# An antibody Fv against a mucin-binding protein, side chain by side chain

The starting design is an antibody Fv that sits across a helix, a strand and neighbouring loops of its target, a mucin-binding protein from Bacilli. All structures and binding effects here come from computation, not measurement.

Target sequence: TASKPASDSVDGLTQDSKDNVQTIIDTSNQEAANVTYIDDKTGKTLSAKHLTGDYGSTDPYRTGDTIADYEKQGYQLVSNNYPTHGVVYNQDGTVQSFEVHLTHGTTPVGPN

Starting design: VH: EVQLVESGGGLVQPGGSLRLSCAASGFTISNSIMHWVRQAPGKGLEWVASINLKNGNTYYADSVKGRFTISADTSKNTAYLQMNSLRAEDTAVYYCAREENNIGMAYWGQGTLVTVSS VL: DIQMTQSPSSLSASVGDRVTITCRASQSISFDLAWYQQKPGKAPKLLIYSARRLQSGVPSRFSGSRSGTDFTLTISSLQPEDFATYYCQQLFDLPLTFGQGTKVEIK

A model of the two together, with the target as the first chain:
Amino acid sequence: TASKPASDSVDGLTQDSKDNVQTIIDTSNQEAANVTYIDDKTGKTLSAKHLTGDYGSTDPYRTGDTIADYEKQGYQLVSNNYPTHGVVYNQDGTVQSFEVHLTHGTTPVGPN
Amino acid sequence: EVQLVESGGGLVQPGGSLRLSCAASGFTISNSIMHWVRQAPGKGLEWVASINLKNGNTYYADSVKGRFTISADTSKNTAYLQMNSLRAEDTAVYYCAREENNIGMAYWGQGTLVTVSS
Amino acid sequence: DIQMTQSPSSLSASVGDRVTITCRASQSISFDLAWYQQKPGKAPKLLIYSARRLQSGVPSRFSGSRSGTDFTLTISSLQPEDFATYYCQQLFDLPLTFGQGTKVEIK
């Protein structure tokens, strides 16, 4: 039953400061996820969303509004691996990472 | 090429049990969300249960909680719905459906009829 | 629970007509809405996902749009094969819920 990731804080007696971030996440029962919006033509990150939540919960964040805003700027959606129903915090201290990939035929313009 | 085939429906008395199967071909069900959706004769669609095969989580409509169990066997590429304590209002065609991430229920089986009658 | 109120419950139309079906969510569901077509004796078929995106293989006469919690399926020029019942479904939160359906009949 011991299938936890190796990065988990298992001994706080000897290295308190270097384990504190992972231990705080574990002891607070908080997990994290990142959603990165990427321009495939340039390889650059357009934006990122950092999410946190309690173990066992599902985050209400959805990508659709952000994707729609980029589409108004001339982007087209390529791929999106963010879960349809929201991320479920069940990774026991491992930060979940998701990517939304966008492209464009011409140089994007601002949101107006 | 992608197919879902339900089986296991039939006539059963109230209080009885049935187990439905949803055999998938043309894709592997791993990392999919599989659903059961039912439709009573002449009525609309009602979501029944889901299993997220990436994380193992299961979810149920209130009307079936405690009576129905969704499961899957990835080695057989098959999802299941165990239905216990059946009631007349459970009479319906039961569809299985595969949800693709960020796309709704893109693939459906043709359904299997469950009739719960004295 | 999120309720999906679909209207009208039925409509009659002729081939070539523009048909509009609406669906209202009881709360915000972002773009997490799908539209399905169902013909008698057949399983539902996905038409539109993410409120506005056309599923592969679906004719371009079908389109979807969102205004707040109001969602619209439009068939720009109805064809004989489009006479069916249409359902919306929210995928934002559990329990997943469908609208009551709209039957589109031949006039």
């Amino acid at each position: 039953t011991a299938s936890k990731p190796a990065s988990d804080s298992v001994d706080g007696l000897t290295q308190d400061s270097k384990d504190n971030v992972q231990t705080i996440i574990d002891t607070s029962n908080q997990e994290a996820a990142n959603v990165t919006y990427i321009d495939d033509k340039t390889g650059k990150t357009l934006s990122a969303k950092h999410l946190t939540g309690d173990y066992g919960s599902t985050d209400p964040y959805r990508t659709g509004d952000t994707i729609a805003d980029y589409e108004k700027q001339g982007y087209q959606l390529v791929s999106n691996n963010y879960p349809t129903h929201g991320v479920v915090y069940n990774q026991d201290g491992t930060v979940q990472s998701f990517e939304v990939h966008l492209t464009h035929g011409t140089t994007p313009v601002g949101p107006n | 090429e992608v197919q879902l085939v339900e089986s296991g429906g039939g006539l059963v008395q109230p209080g009885g049990s049935l187990r439905l199967s949803c055999a998938a071909s043309g894709f592997t069900i791993s990392n999919s969300i599989m659903h059961w959706v039912r439709q009573a004769p002449g009525k609309g669609l009602e979501w029944v249960a889901s299993i997220n095969l990436k994380n193992g989580n299961t979810y149920y409509a209130d009307s079936v909680k405690g009576r129905f169990t969704i499961s899957a066997d990835t080695s057989k590429n098959t999802a299941y719905l165990q239905m216990n304590s059946l009631r007349a209002e459970d009479t319906a065609v039961y569809y299985c459906a595969r949800e693709e991430n960020n796309i709704g229920m893109a693939y459906w089986g043709q359904g299997t009829l469950v009739t719960v009658s004295s | 629970d999120i309720q999906m109120t679909q209207s009208p419950s039925s409509l009659s139309a002729s081939v070539g007509d523009r048909v509009t079906i609406t669906c209202r969510a009881s709360q915000s569901i972002s773009f997490d809405l799908a539209w399905y077509q169902q013909k008698p004796g057949k399983a539902p078929k996905l038409l539109i996902y993410s409120a506005r995106r056309l599923q592969s293989g679906v004719p371009s006469r079908f389109s979807g749009s969102r205004s707040g919690t109001d969602f619209t399926l439009t068939i720009s020029s109805l064809q004989p094969e489009d006479f069916a019942t249409y359902y919306c479904q929210q995928l934002f939160d559990l329990p997943l819920t469908f609208g009551q359906g709209t039957k589109v009949e031949i006039k």

Numbering runs sequentially along each chain, and binder residues are marked VH or VL. In CDR-H3, VH N101 and N102 hydrogen-bond to the target backbone between N80 and T84. Target H85 lies among VH E99, VL L91 and VL L96, while target R62 meets VL D32 and F92. VL F31 rests on the target helix, where VL R66 forms a salt bridge with target D65, and VL R52 and R53 pair with target E71.

## Around target R62 and H85

Would you expect VL D32Q to destabilise the complex? Yes, it is likely destabilised severely. The CDR-L1 aspartate lies against target R62 and forms a salt bridge with it, whereas the glutamine variant cannot be placed reliably on the target. Glutamine is longer and uncharged, which suggests that a short acid matters here. The starting design stays.

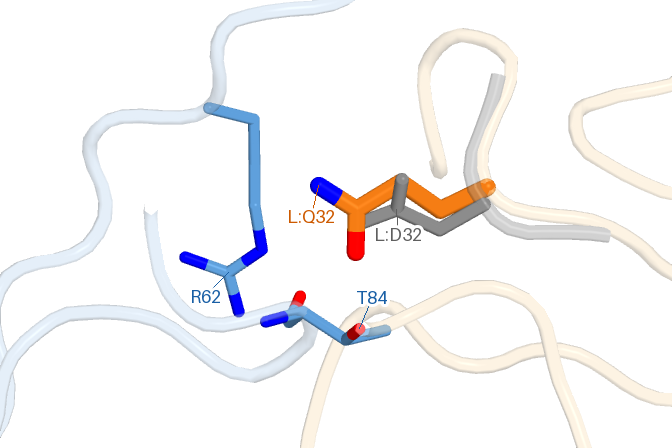
VL D32Q laid onto the earlier pose, with the old side chain gray, the new one orange, and target R62 and T84 blue. In every panel, a dashed line is a polar contact in that particular model; the text counts only contacts that most of the models share.

Is VL F92Y a gain or a loss for binding? The prediction is a gain, and this becomes the best design so far. Both CDR-L3 residues lean on target R62 and hydrogen-bond to it through their own backbone. Tyrosine adds a polar hydroxyl, but the unchanged contacts do not explain the improvement.

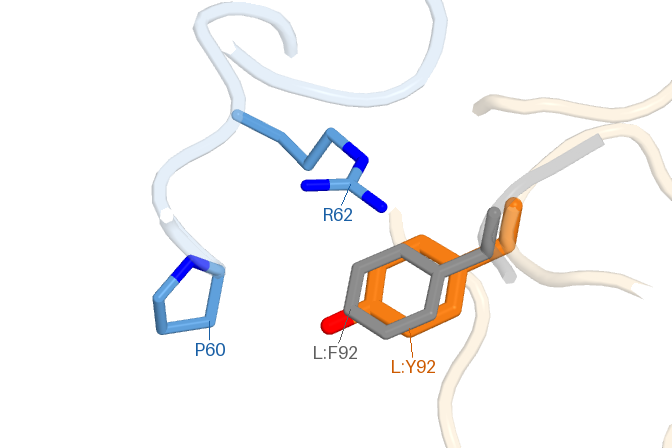
VL F92Y beside target P60 and R62.

Would VL L91T help or hurt binding? Neither, by prediction, so leucine stays. Before and after, this CDR-L3 position hydrogen-bonds to target H85 through its main chain, which may be why a different side chain is tolerated.

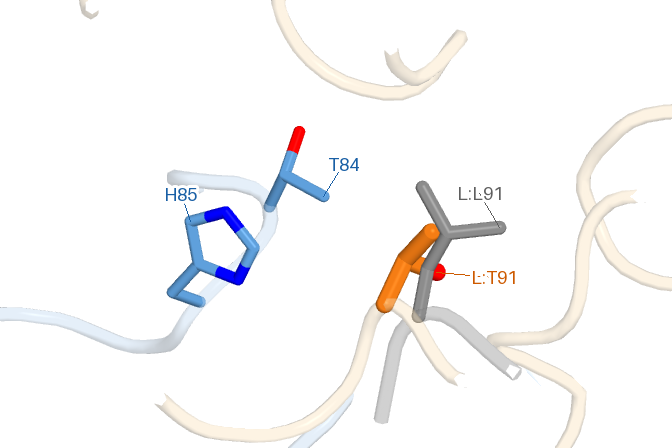
VL L91T with target T84 and H85.

Suppose VL R53H and VL Y92R come in together: what happens to binding? Predicted binding falls sharply, and both are dropped. In CDR-L2, VL R53 pairs with target E71 and touches L77, while VL Y92 lies against target R62. The variant finds no convincing pose. A mostly neutral histidine could lose the salt bridge, and arginine could repel target R62, but this round cannot apportion the blame.

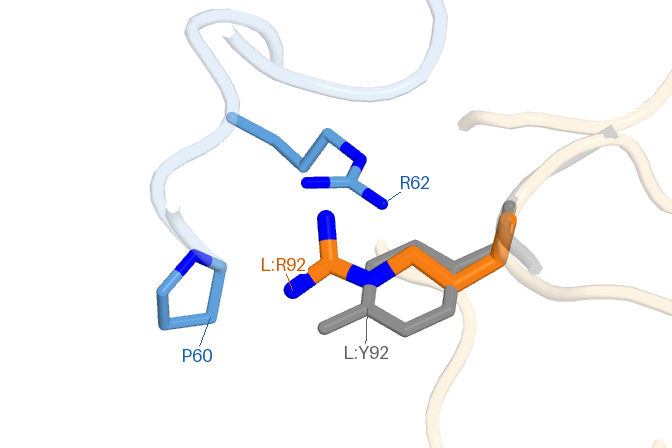
VL Y92R laid onto the earlier pose, near target P60 and R62.

## The loop margins and the helix face

Might VH I103Y be expected to bind more poorly? Yes, much poorer binding is expected, so isoleucine stays. This CDR-H3 residue has no lasting contact with the target, yet with tyrosine the complex no longer models reliably. Perhaps the bulky ring crowds the interface or distorts the loop carrying VH N101 and N102.

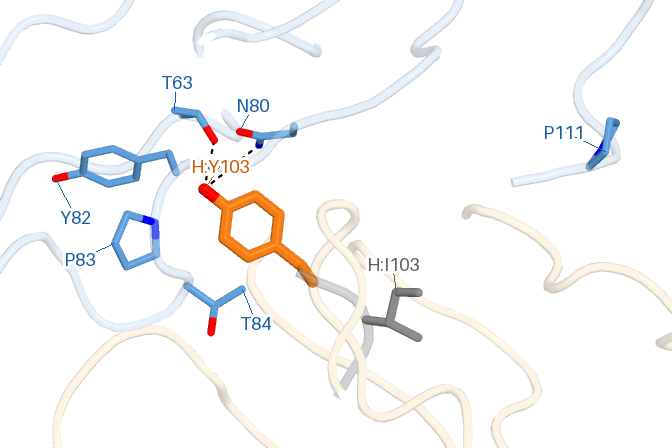
VH I103Y with nearby target residues, including N80, Y82, P83 and T84.

What happens when the binder carries VL D93S? Predicted binding improves greatly, and serine joins VL Y92 in the best design so far. Neither residue at this CDR-L3 position touches the target consistently, so contacts offer no explanation. Removing the charge might alter the loop's shape or local electrostatics.

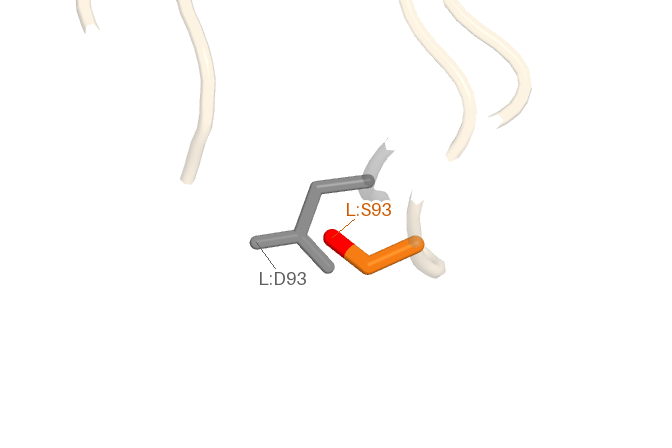
VL D93S, with no target residue close enough to draw.

Would you expect VL F31Y to destabilise the complex? No, modelled stability stays about the same, and phenylalanine is retained. Either ring lets CDR-L1 cover target G64, D65 and A68. Glycine and alanine leave a shallow surface suited to a flat ring, and the hydroxyl appears to add little.

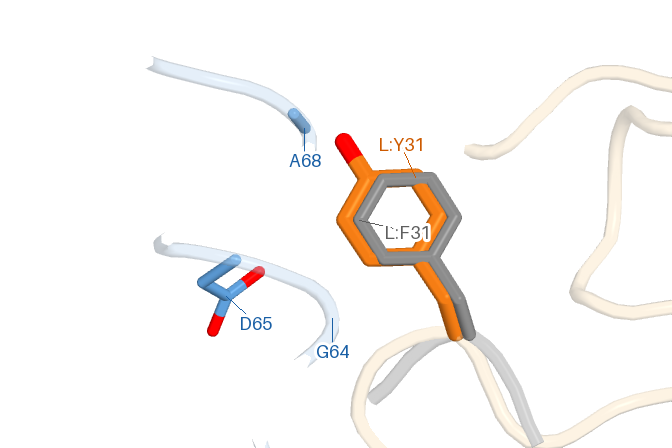
VL F31Y against target G64, D65 and A68.

## CDR-H3 and the target backbone

Is VH N102T a gain or a loss? Seemingly a large loss in predicted binding, and it is discarded. Asparagine hydrogen-bonds to the backbone of target N80 and Y82, and its own backbone bonds to target T84. Threonine only grazes T84. The pose shifts, and neighbouring VH N101 loses its hydrogen bonds to target Y82 and T84. Branching so close to the main chain may disturb the loop.

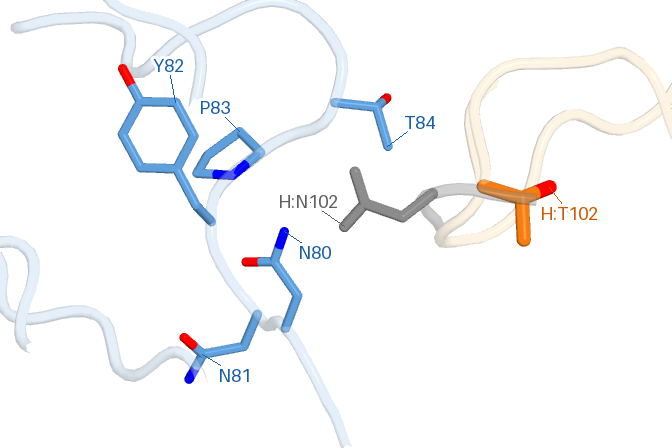
VH N102T beside target N80 through T84.

Would VH N102L be a gain or a loss? Neither one, according to the prediction, so asparagine stays. Leucine gives up the hydrogen bonds to the target backbone, but nestles against target N80 and T84 and keeps its main-chain bond to T84. It branches at the same carbon as asparagine, so a similar shape may let packing make up for the lost bonds.

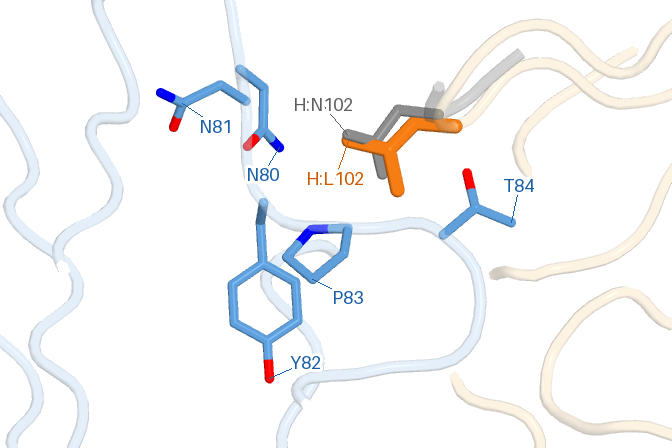
VH N102L beside target N80 through T84.

If VH N102E is introduced, what happens to binding? It is predicted to decrease steeply, and asparagine again stays. Glutamate touches and hydrogen-bonds to target N80, but the bonds to the target backbone and to T84 disappear. Taken together, the substitutions here suggest a site that needs a neutral, asparagine-shaped residue able to preserve the main-chain bond to target T84.

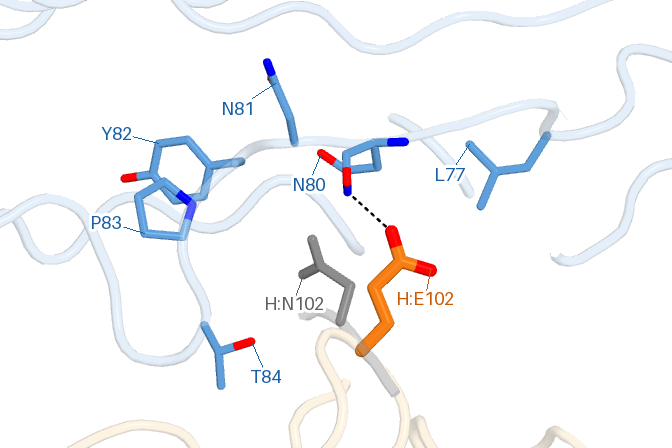
VH N102E with target L77 and N80 through T84.

## The target helix and H85

Might a variant with VL F31H and VL L96I bind more poorly? Yes, far poorer binding is expected, and neither is kept. The original residues cover target G64, D65 and A68 from CDR-L1 and target H85 from CDR-L3, while the variant has no dependable placement. A smaller, more polar ring could suit the helix less well, or isoleucine could fit badly against H85. Either or both may be responsible.

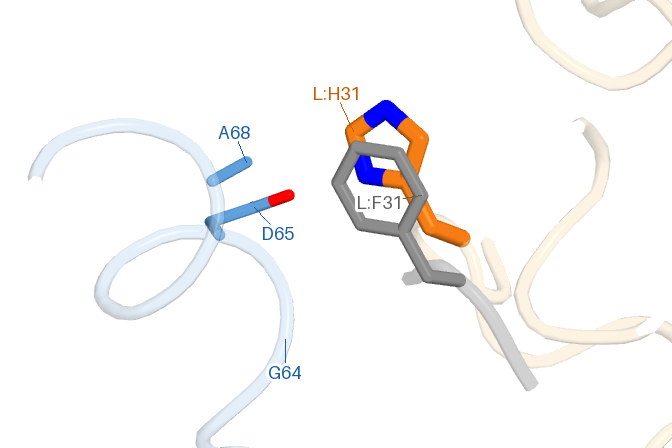
VL F31H with target G64, D65 and A68.

What happens when the binder carries VH I33W and VL R52Y? Predicted binding improves greatly, and both enter the best design so far. In CDR-H1, isoleucine only brushes target H85, whereas the broad tryptophan ring presses against it. In CDR-L2, tyrosine trades the salt bridge with target E71 for a hydrogen bond and close packing. Elsewhere, VL L94 gains contact with target H85, and VL D32 settles against target R62. A snugger fit is a plausible reason, though neither substitution can be credited alone.

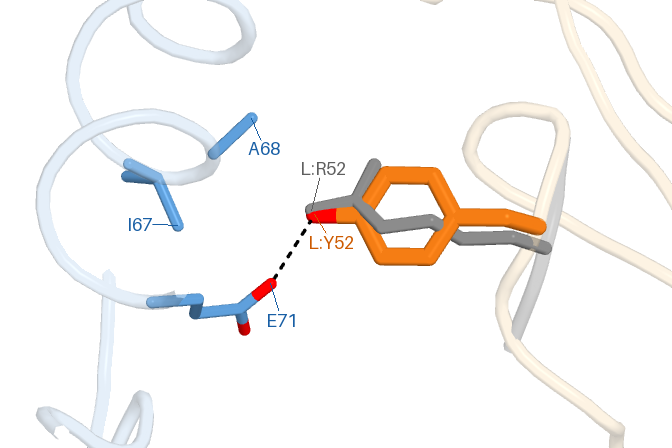
VL R52Y beside target I67, A68 and E71.

## From target P60 to D65

Would you expect VH I103V with VL Y92F to destabilise the complex? No, computed stability is about level, and the pair is not adopted. Valine, like isoleucine, makes no persistent target contact. By this round, VL Y92 also touches target P60 and hydrogen-bonds to its backbone. Phenylalanine loses that bond but keeps the other contacts with target P60 and R62. The hydroxyl may be dispensable in this setting, unless valine masks its loss.

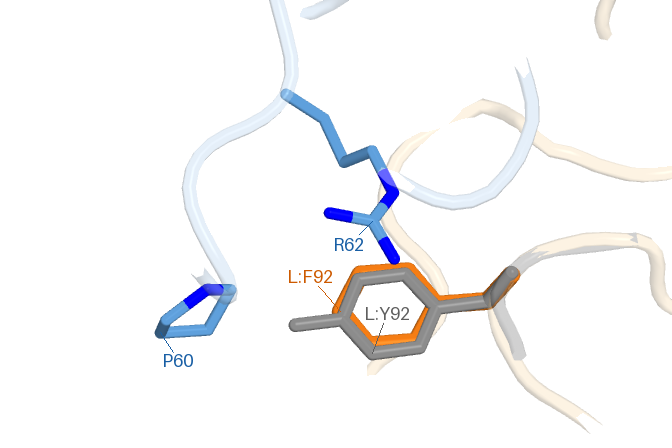
VL Y92F beside target P60 and R62.

Is VL Y92E a gain or a loss? The prediction is a heavy loss, so tyrosine stays. Glutamate keeps the contacts with target R62 and even adds a salt bridge, but loses both the packing and the hydrogen bond at target P60. An aromatic ring spanning proline and arginine appears to be worth more than another charge pair, perhaps because VL D32 already supplies one.

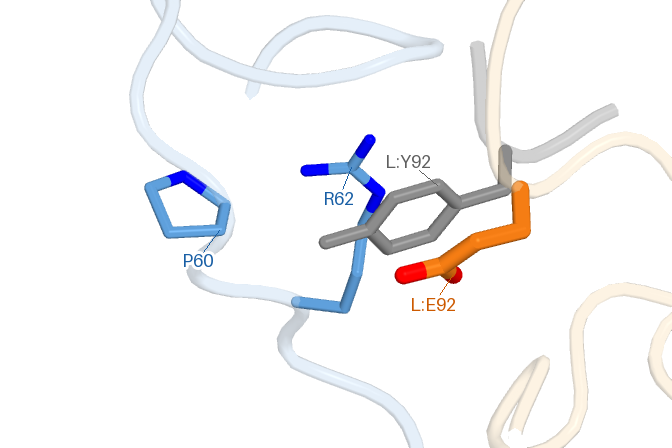
VL Y92E beside target P60 and R62.

Would VL S30D help or hurt binding? Neither, as modelled, and serine remains. Both CDR-L1 residues touch target R62. Aspartate also reaches target G64 and hydrogen-bonds to the backbone of G64 and D65, while VH E99 gains a bond to target T84. However, the new negative charge sits near target D65, and VL D32 loses its packing against target R62. These effects may cancel.

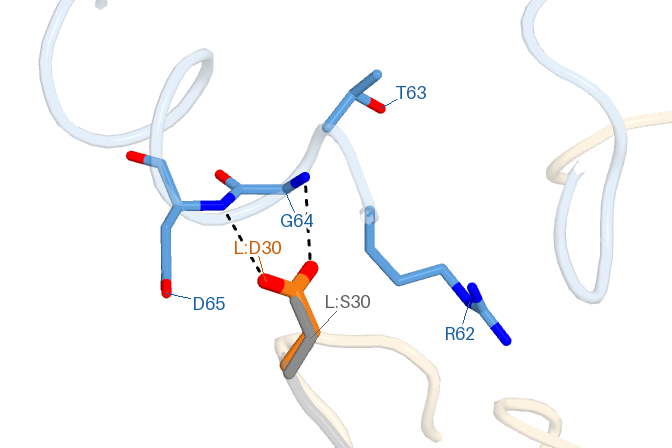
VL S30D with target R62, T63, G64 and D65.

## The whole interface

The best design overall carries VH I33W with VL R52Y, F92Y and D93S. It is predicted to bind far better than the start, with a confidently modelled interface.

Final design: VH: EVQLVESGGGLVQPGGSLRLSCAASGFTISNSWMHWVRQAPGKGLEWVASINLKNGNTYYADSVKGRFTISADTSKNTAYLQMNSLRAEDTAVYYCAREENNIGMAYWGQGTLVTVSS VL: DIQMTQSPSSLSASVGDRVTITCRASQSISFDLAWYQQKPGKAPKLLIYSAYRLQSGVPSRFSGSRSGTDFTLTISSLQPEDFATYYCQQLYSLPLTFGQGTKVEIK

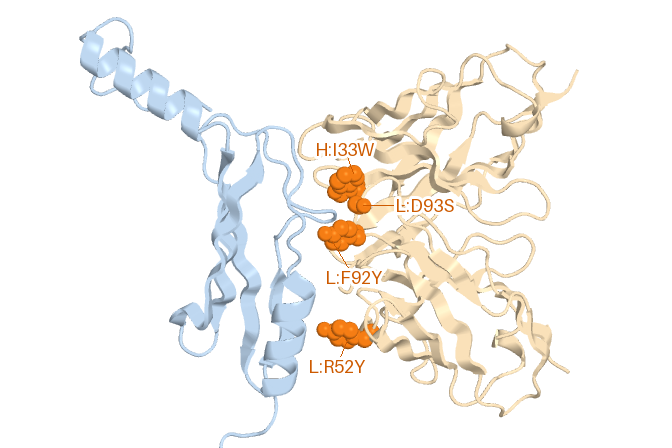
The final complex, with the target pale blue, the binder pale orange and the side chains that differ from the start as orange spheres.

Around target P60 and R62, the predictions favour a short acid at VL 32 and an aromatic ring at VL 92, with serine rather than aspartate at VL 93. Along the helix, they favour phenylalanine or tyrosine at VL 31, in a design that retains VL R53 and R66 opposite target E71 and D65. Tryptophan at VH 33 and tyrosine at VL 52 are favoured as a pair, the first joining VH E99 and the CDR-L3 leucines around target H85, the second meeting target E71.

The target backbone from N80 to T84 is held by VH N101 and N102, and leucine is tolerated at the latter. The predictions argue against threonine or glutamate there, tyrosine at VH 103, glutamine at VL 32 and glutamate at VL 92, as well as the combinations VL R53H with Y92R and VL F31H with L96I. On this surface, an added hydrogen bond or salt bridge seems unable to make up for a side chain of the wrong shape.